A phenylalanine at the very end of the chain marks this site on the target, a recombinase-like domain-containing protein from Enterobacterales. Other hydrophobic residues and several glutamates lie nearby. The binder is an antibody Fv, numbered sequentially along each chain.

Target: MIWQTRARVPDGFETSLVAALEEIFEQGAEELEQIVSALNQRRLFDRSGQPWNEATFREFLHVNGF

Starting antibody: VH: QVQLVQSGAEVKKPGSSVKVSCKASGGTLSNHLVSWVRQAPGQGLEWMGWIRVSRGNTNYAQKFQGRVIITADESSNTAYMELNSLKSEDTAVYYCAKNGGPGPTLPSLFLAGVYDIWGQGTMVTVSS VL: DIVLTQTPLSLPVSLGDQASISCRSSQSVDPEDILTFPHWYLQKPGQSPKLLIYKISDRFSGVPDRFSGSGSGTDFTLKISRVEAEDLGVYFCSQSYVYRRVTFGAGTKLELK

Predicted structure:
Amino acid sequence: MIWQTRARVPDGFETSLVAALEEIFEQGAEELEQIVSALNQRRLFDRSGQPWNEATFREFLHVNGF
Amino acid sequence: QVQLVQSGAEVKKPGSSVKVSCKASGGTLSNHLVSWVRQAPGQGLEWMGWIRVSRGNTNYAQKFQGRVIITADESSNTAYMELNSLKSEDTAVYYCAKNGGPGPTLPSLFLAGVYDIWGQGTMVTVSS
Amino acid sequence: DIVLTQTPLSLPVSLGDQASISCRSSQSVDPEDILTFPHWYLQKPGQSPKLLIYKISDRFSGVPDRFSGSGSGTDFTLKISRVEAEDLGVYFCSQSYVYRRVTFGAGTKLELK
Repeated sequence: MIWQTRARVPDGFETSLVAALEEIFEQGAEELEQIVSALNQRRLFDRSGQPWNEATFREFLHVNGF
Repeated sequence: QVQLVQSGAEVKKPGSSVKVSCKASGGTLSNHLVSWVRQAPGQGLEWMGWIRVSRGNTNYAQKFQGRVIITADESSNTAYMELNSLKSEDTAVYYCAKNGGPGPTLPSLFLAGVYDIWGQGTMVTVSS
Repeated sequence: DIVLTQTPLSLPVSLGDQASISCRSSQSVDPEDILTFPHWYLQKPGQSPKLLIYKISDRFSGVPDRFSGSGSGTDFTLKISRVEAEDLGVYFCSQSYVYRRVTFGAGTKLELK
């Protein structure tokens, strides 16, 4: 399966976000509201430094190829 | 190319336990989930649970909670599924499968439930 | 839990026919929701399941373009434009939650008339 390209290297923001999301999912989050709330509680805000909401998190994932 | 090779067929008596192995070659399991799925003869697929190999944490389907133990040995690149208190209804082919998550990227994280590589299956027969 | 209902359970065809397999989810999948998506697997006789389609319509590497997936809401479809002998077997739809559990439909057996 070819899911990823070796030409793209994640930056520190993406690395931190992915690590946090793994923990959030393992803790049982199943809804976007729970994910966004957990990210904001950890102060892992978007690239502009703003707290997430469901719309901004969806848009971020779409822009990053999801 | 990653391949998953499972241990051989087993015949078990009711009340006993079985432990099936799933060894990867051609790549590491360390950054992945390994899931176990079973299929009774003539039946569909039934998800049992997963393990995150690098951390050893697991998630089990409610039906198997308390009877299934999924483990992994990162150094041998091998995952295991143990099913206890076997009943005749547990007669099935047991598959291990690798999914795309968890990974270092957002796409692979959100596709963790997609199984790209499957083991060949292990027939477990439970009979008196 | 999400229940996936496949229809038909058995689909007799002649080679060269178009085939259409339906999967209905008990819970609506919002096209804007990135957390859950249906997928399709083929299990040929005596073999392990193999991934065909993920995220509703994306073909996995090496899957011929005669396979296509579509759908939204609760209703999802796998189509085979011209059935070949190698396509025979049992098709499963699946729906996954991110990093959590996976459910499967009961399967649709594609077989010769």

All structures and binding outcomes here are computational estimates, and none has been measured. Each design is made from, and compared with, the best design so far.

## Design 1

What happens when heavy-chain Phe110, in CDR-H3, becomes Pro?

Prediction: The mutation is computed to be favorable and is kept. Phe110 lay against target Leu21, Phe25, Phe57, Leu61 and Phe66, whereas proline reaches only Phe66. However, heavy-chain Leu106 and Leu109 now also meet Phe66, and Leu106 gains a backbone hydrogen bond to target Glu14. Proline may shape the loop so that its neighbors fit better.

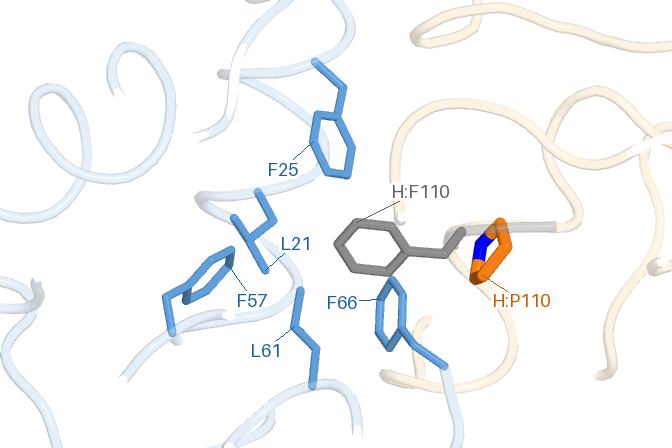
Heavy-chain Phe110 to Pro, with the old side chain gray, the new one orange, and target residues including Phe25 and Phe66 blue. Throughout, dashed lines are the polar contacts of just the one model drawn; the text goes by what most predictions agree on, which may be fewer bonds.

## Design 2

How does the antibody fare with heavy-chain Pro102 to Trp and Leu109 to Asn, plus light-chain Leu35 to Thr and Tyr97 to Lys?

Prediction: The set is predicted to be severely damaging, and no reliable binding arrangement emerges. Leu109 covered target Val18, Leu21, Glu22, Phe25 and Phe66, a mostly hydrophobic surface ill suited to polar asparagine. That is one plausible cause among four changes.

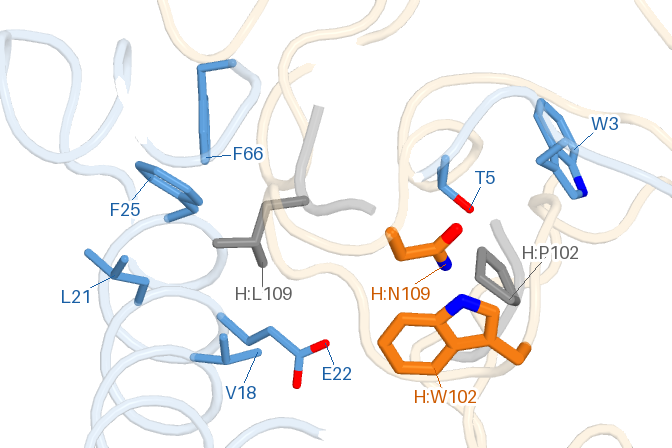
Heavy-chain Leu109 to Asn and Pro102 to Trp, overlaid on the earlier pose near target Trp3, Leu21 and Phe25.

## Design 3

What follows from heavy-chain Arg55 to His and light-chain Tyr54 to Met?

Prediction: This pair is computed to be unfavorable. Arg55, in CDR-H2, loses its salt bridge to target Glu26, and framework position 54 no longer rests on target Trp3. Either loss could contribute.

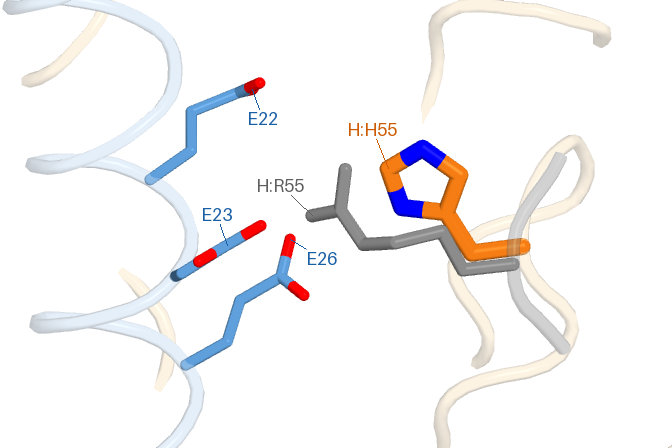
Heavy-chain Arg55 to His beside target Glu22, Glu23 and Glu26.

## Design 4

What about heavy-chain Arg55 to Asn and Asp116 to Thr, with light-chain Asp58 to Asn and Tyr97 to Leu?

Prediction: These mutations are predicted to be tolerated, but bring no gain and are not kept. Asn55 only grazes target Glu26, while Thr116 stays on target Trp3 and Leu97 on target Glu30. The Arg55 salt bridge thus seems dispensable in this combination.

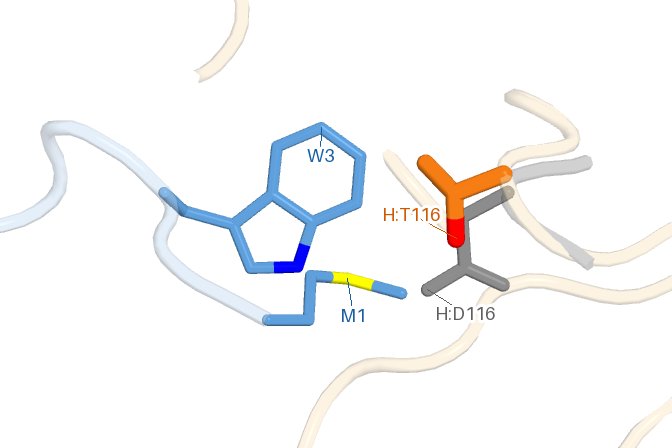
Heavy-chain Asp116 to Thr near target Met1 and Trp3.

## Design 5

What comes of heavy-chain Leu106 to Ile with light-chain Tyr97 to Phe?

Prediction: The pair is predicted to be strongly advantageous and is carried forward. Ile106 keeps the backbone bond to target Glu14 and the packing against Val18, Phe60, Asn64 and Phe66, but leaves Leu61. Phe97, in CDR-L3, stays against target Glu30 without tyrosine's hydrogen bond to its backbone. Branched isoleucine may steady the loop, though the contacts do not explain so large a gain.

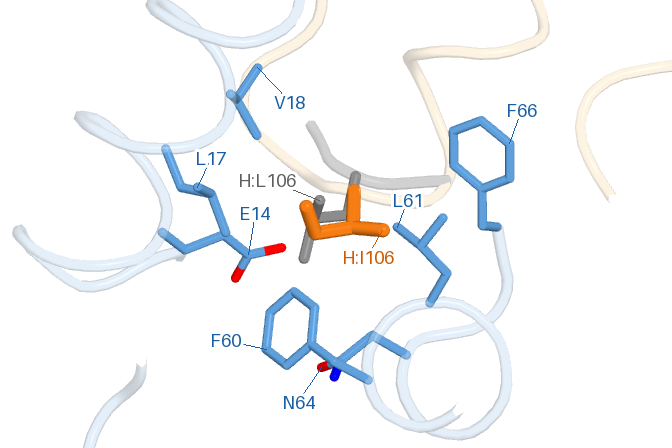
Heavy-chain Leu106 to Ile among target Glu14, Val18, Phe60 and Phe66.

## Design 6

What is the effect of heavy-chain Gly101 to Glu and Pro102 to Ser?

Prediction: The computed result is essentially unchanged, so neither is adopted here. Ser102 hydrogen-bonds to target Glu22, which proline only brushed, and Glu101 skims target Arg6. Meanwhile, light-chain Arg100 stops packing against target Glu30, so gains and losses may cancel.

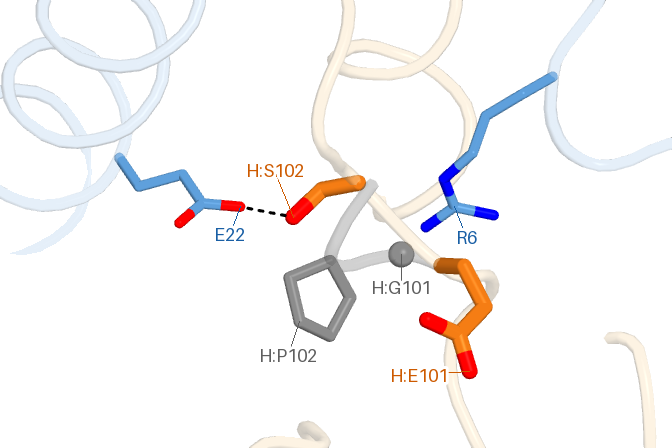
Heavy-chain Gly101 to Glu and Pro102 to Ser near target Arg6 and Glu22.

## Design 7

How do heavy-chain Leu111 to Met and light-chain Ser61 to Gln turn out?

Prediction: Together they are computed to be highly unfavorable. Met111 remains on target Trp3, while position 61 shifts from target Ile2 to Met1. Nearby, light-chain Tyr54 loses a hydrogen bond to the backbone of target Gln4. These modest changes leave the size of the drop unexplained.

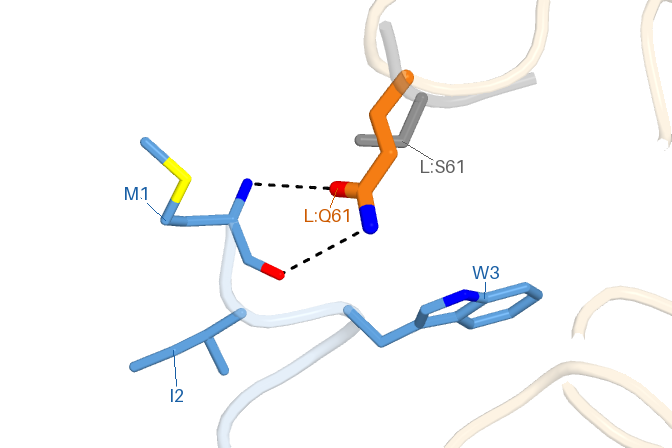
Light-chain Ser61 to Gln near target Met1, Ile2 and Trp3, with the old binder overlaid on the new pose.

## Design 8

What if heavy-chain Gly101 to Glu, Pro102 to Ser and Asp116 to Glu accompany light-chain Leu35 to Phe?

Prediction: The combination is predicted to be advantageous, and all four are kept. In CDR-L1, Leu35 touched target Ile35 and Phe66, and the larger ring adds Phe25, Leu32 and Leu61. Filling this hydrophobic patch plausibly helps, although the mutation is not tested alone. Several heavy-chain contacts with target Met1 and Trp3 disappear, including those at position 116.

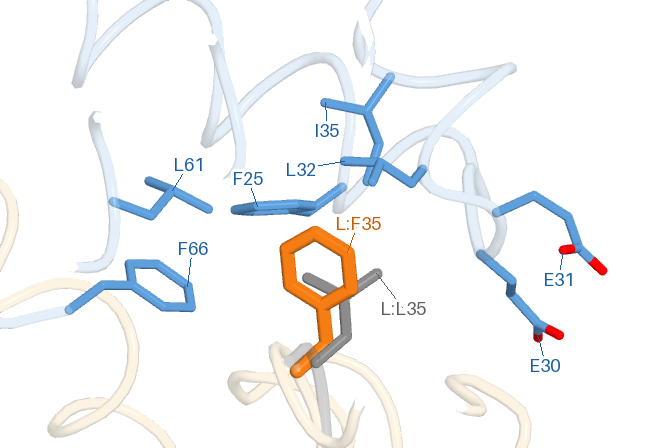
Light-chain Leu35 to Phe among target Phe25, Leu32, Ile35, Leu61 and Phe66.

## Design 9

Where do heavy-chain Asn31 to Gln, Arg55 to Lys and Leu111 to Trp, plus light-chain Tyr99 to His, lead?

Prediction: They are predicted to be very damaging, leaving the antibody without a convincing placement. Tyr99 lay against target Phe25 and hydrogen-bonded to Glu26, and Arg55 had come to pair with target Glu23. Smaller histidine may fail to replace tyrosine, but no single cause can be isolated.

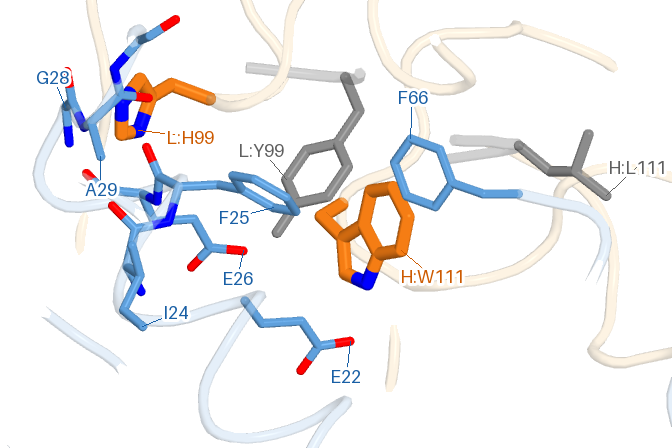
Light-chain Tyr99 to His and heavy-chain Leu111 to Trp, superimposed on the earlier pose near target Phe25, Glu26 and Phe66.

## Design 10

What results from heavy-chain Pro104 to Trp and light-chain Tyr54 to Asp?

Prediction: The outcome is computed to be strongly unfavorable. Pro104 nestled against target Trp3 and Pro10, but tryptophan merely grazes Val18, and heavy-chain Ile106 loses its bond to target Glu14. Position 54 has no lasting contact before or after, so a disturbed CDR-H3 is the likelier explanation.

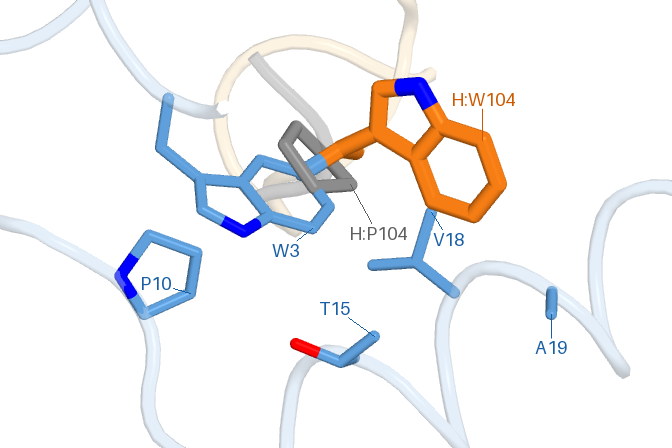
Heavy-chain Pro104 to Trp near target Trp3, Pro10 and Val18.

## Design 11

How does the design respond to heavy-chain Leu33 to Val and Arg52 to Lys, with light-chain Phe35 to Tyr and Tyr99 to Phe?

Prediction: A severely damaging effect is predicted. Lys52 preserves the salt bridges to target Glu22 and Glu26. Tyr35, however, leaves target Phe25, Leu61 and Phe66 and hydrogen-bonds to the Leu32 backbone, perhaps because its hydroxyl suits the hydrophobic patch poorly. Phe99 also loses target Phe25 and Glu26, so the cost may be shared.

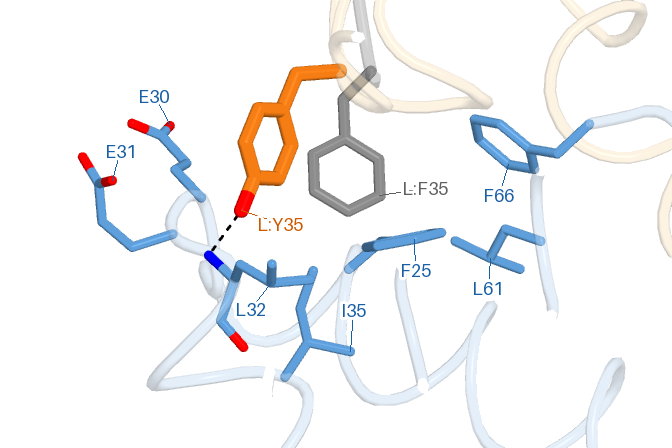
Light-chain Phe35 to Tyr near target Phe25, Glu31, Leu32 and Phe66.

## Design 12

What do heavy-chain Arg52 to Asn and Ile106 to Met do?

Prediction: This design is computed to be highly unfavorable, and its position on the target is uncertain. Short, neutral asparagine cannot make salt bridges to target Glu22 and Glu26. Flexible methionine may also fit less snugly than isoleucine against target Val18 and Phe60.

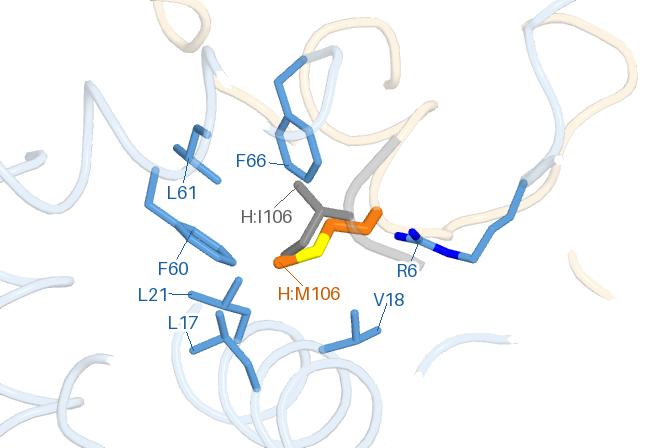
Heavy-chain Ile106 to Met near target Val18, Phe60 and Phe66.

## Design 13

What happens if heavy-chain Ser102 returns to Pro?

Prediction: The reversal is predicted to be damaging. Serine only brushes target Trp3, and proline only Glu22. Yet light-chain Glu32 loses its salt bridge to target Arg58, and light-chain Val98 leaves target Phe66. Serine probably helps indirectly, and only in some settings, since Design 6 showed no gain.

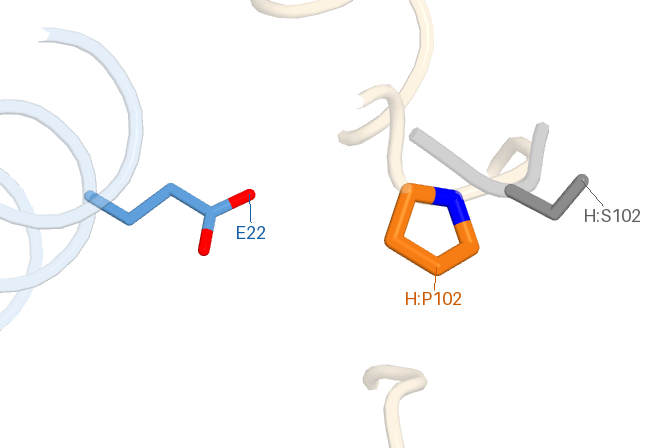
Heavy-chain Ser102 to Pro near target Glu22, with the old binder overlaid on the new pose.

## Design 14

What becomes of a design with heavy-chain Ser102 to Ile, Gly103 to Leu and Leu109 to Met, plus light-chain Tyr99 to Phe?

Prediction: It is computed to be very unfavorable, with no dependable model of the complex. Bulk at 102 and 103 may distort CDR-H3, and methionine may not reproduce leucine's fit against target Val18 and Leu21. Phe99 also lacks the hydroxyl for bonding to target Glu26.

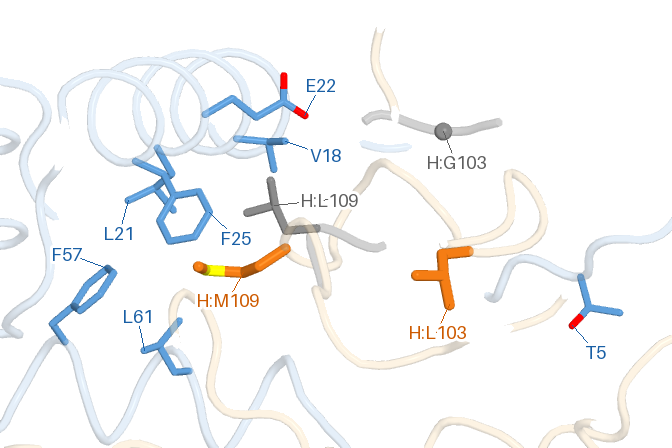
Heavy-chain Leu109 to Met and Gly103 to Leu near target Val18, Leu21 and Phe25.

## Design 15

What is expected from heavy-chain Pro107 to Asp and light-chain Phe35 to Val?

Prediction: These mutations are predicted to be strongly damaging. Asp107 keeps target Gly65 but loses Arg8, despite their opposite charges. Val35 has no lasting target contact, probably being too short for the patch that phenylalanine filled. Light-chain bonds to target Arg58 and Glu26 also vanish.

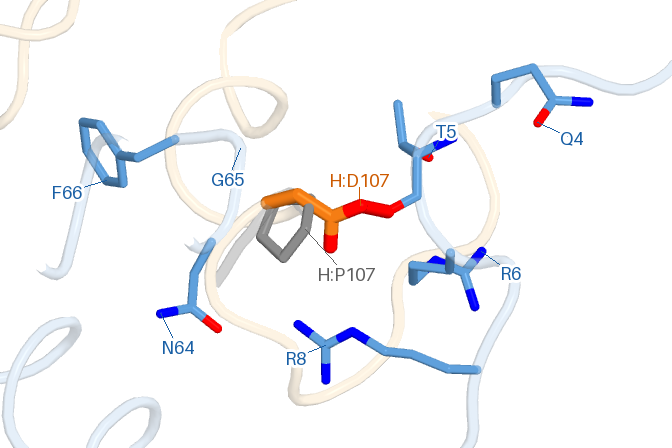
Heavy-chain Pro107 to Asp near target Arg8, Gly65 and Phe66.

## What this target wants

Design 8 is the best overall, with a confidently modelled interface and far better predicted binding than the start. It carries heavy-chain Glu101, Ser102, Ile106, Pro110 and Glu116, and light-chain Phe35 and Phe97.

Final antibody: VH: QVQLVQSGAEVKKPGSSVKVSCKASGGTLSNHLVSWVRQAPGQGLEWMGWIRVSRGNTNYAQKFQGRVIITADESSNTAYMELNSLKSEDTAVYYCAKNGESGPTIPSLPLAGVYEIWGQGTMVTVSS VL: DIVLTQTPLSLPVSLGDQASISCRSSQSVDPEDIFTFPHWYLQKPGQSPKLLIYKISDRFSGVPDRFSGSGSGTDFTLKISRVEAEDLGVYFCSQSFVYRRVTFGAGTKLELK

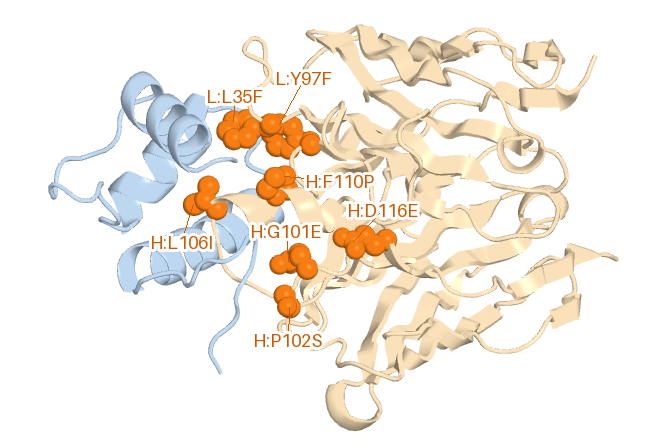
The final complex, with the target pale blue, the binder pale orange and mutated side chains as orange spheres.

The predictions favor close hydrophobic packing around target Phe66. Heavy-chain Ile106 and Leu109 cover the Val18 side, and light-chain Phe35 fills the patch lined by target Phe25, Leu32, Ile35 and Leu61. In CDR-H3 they favor proline at 110, serine at 102 and keeping the prolines at 104 and 107.

Around this core, the modelled interface pairs opposite charges: heavy-chain Arg52 with target Glu22 and Glu26, light-chain Arg100 and Arg101 with target Glu30, and light-chain Glu32 with target Arg58. Light-chain Tyr99 supplies a ring for target Phe25 and a hydroxyl for Glu26.

The predictions argue against extra bulk at heavy-chain 102 to 104, a small or hydroxyl-bearing residue at light-chain 35, and replacing heavy-chain Arg52, heavy-chain Leu109 or light-chain Tyr99. These cautions come from combined mutations, so each remains an inference.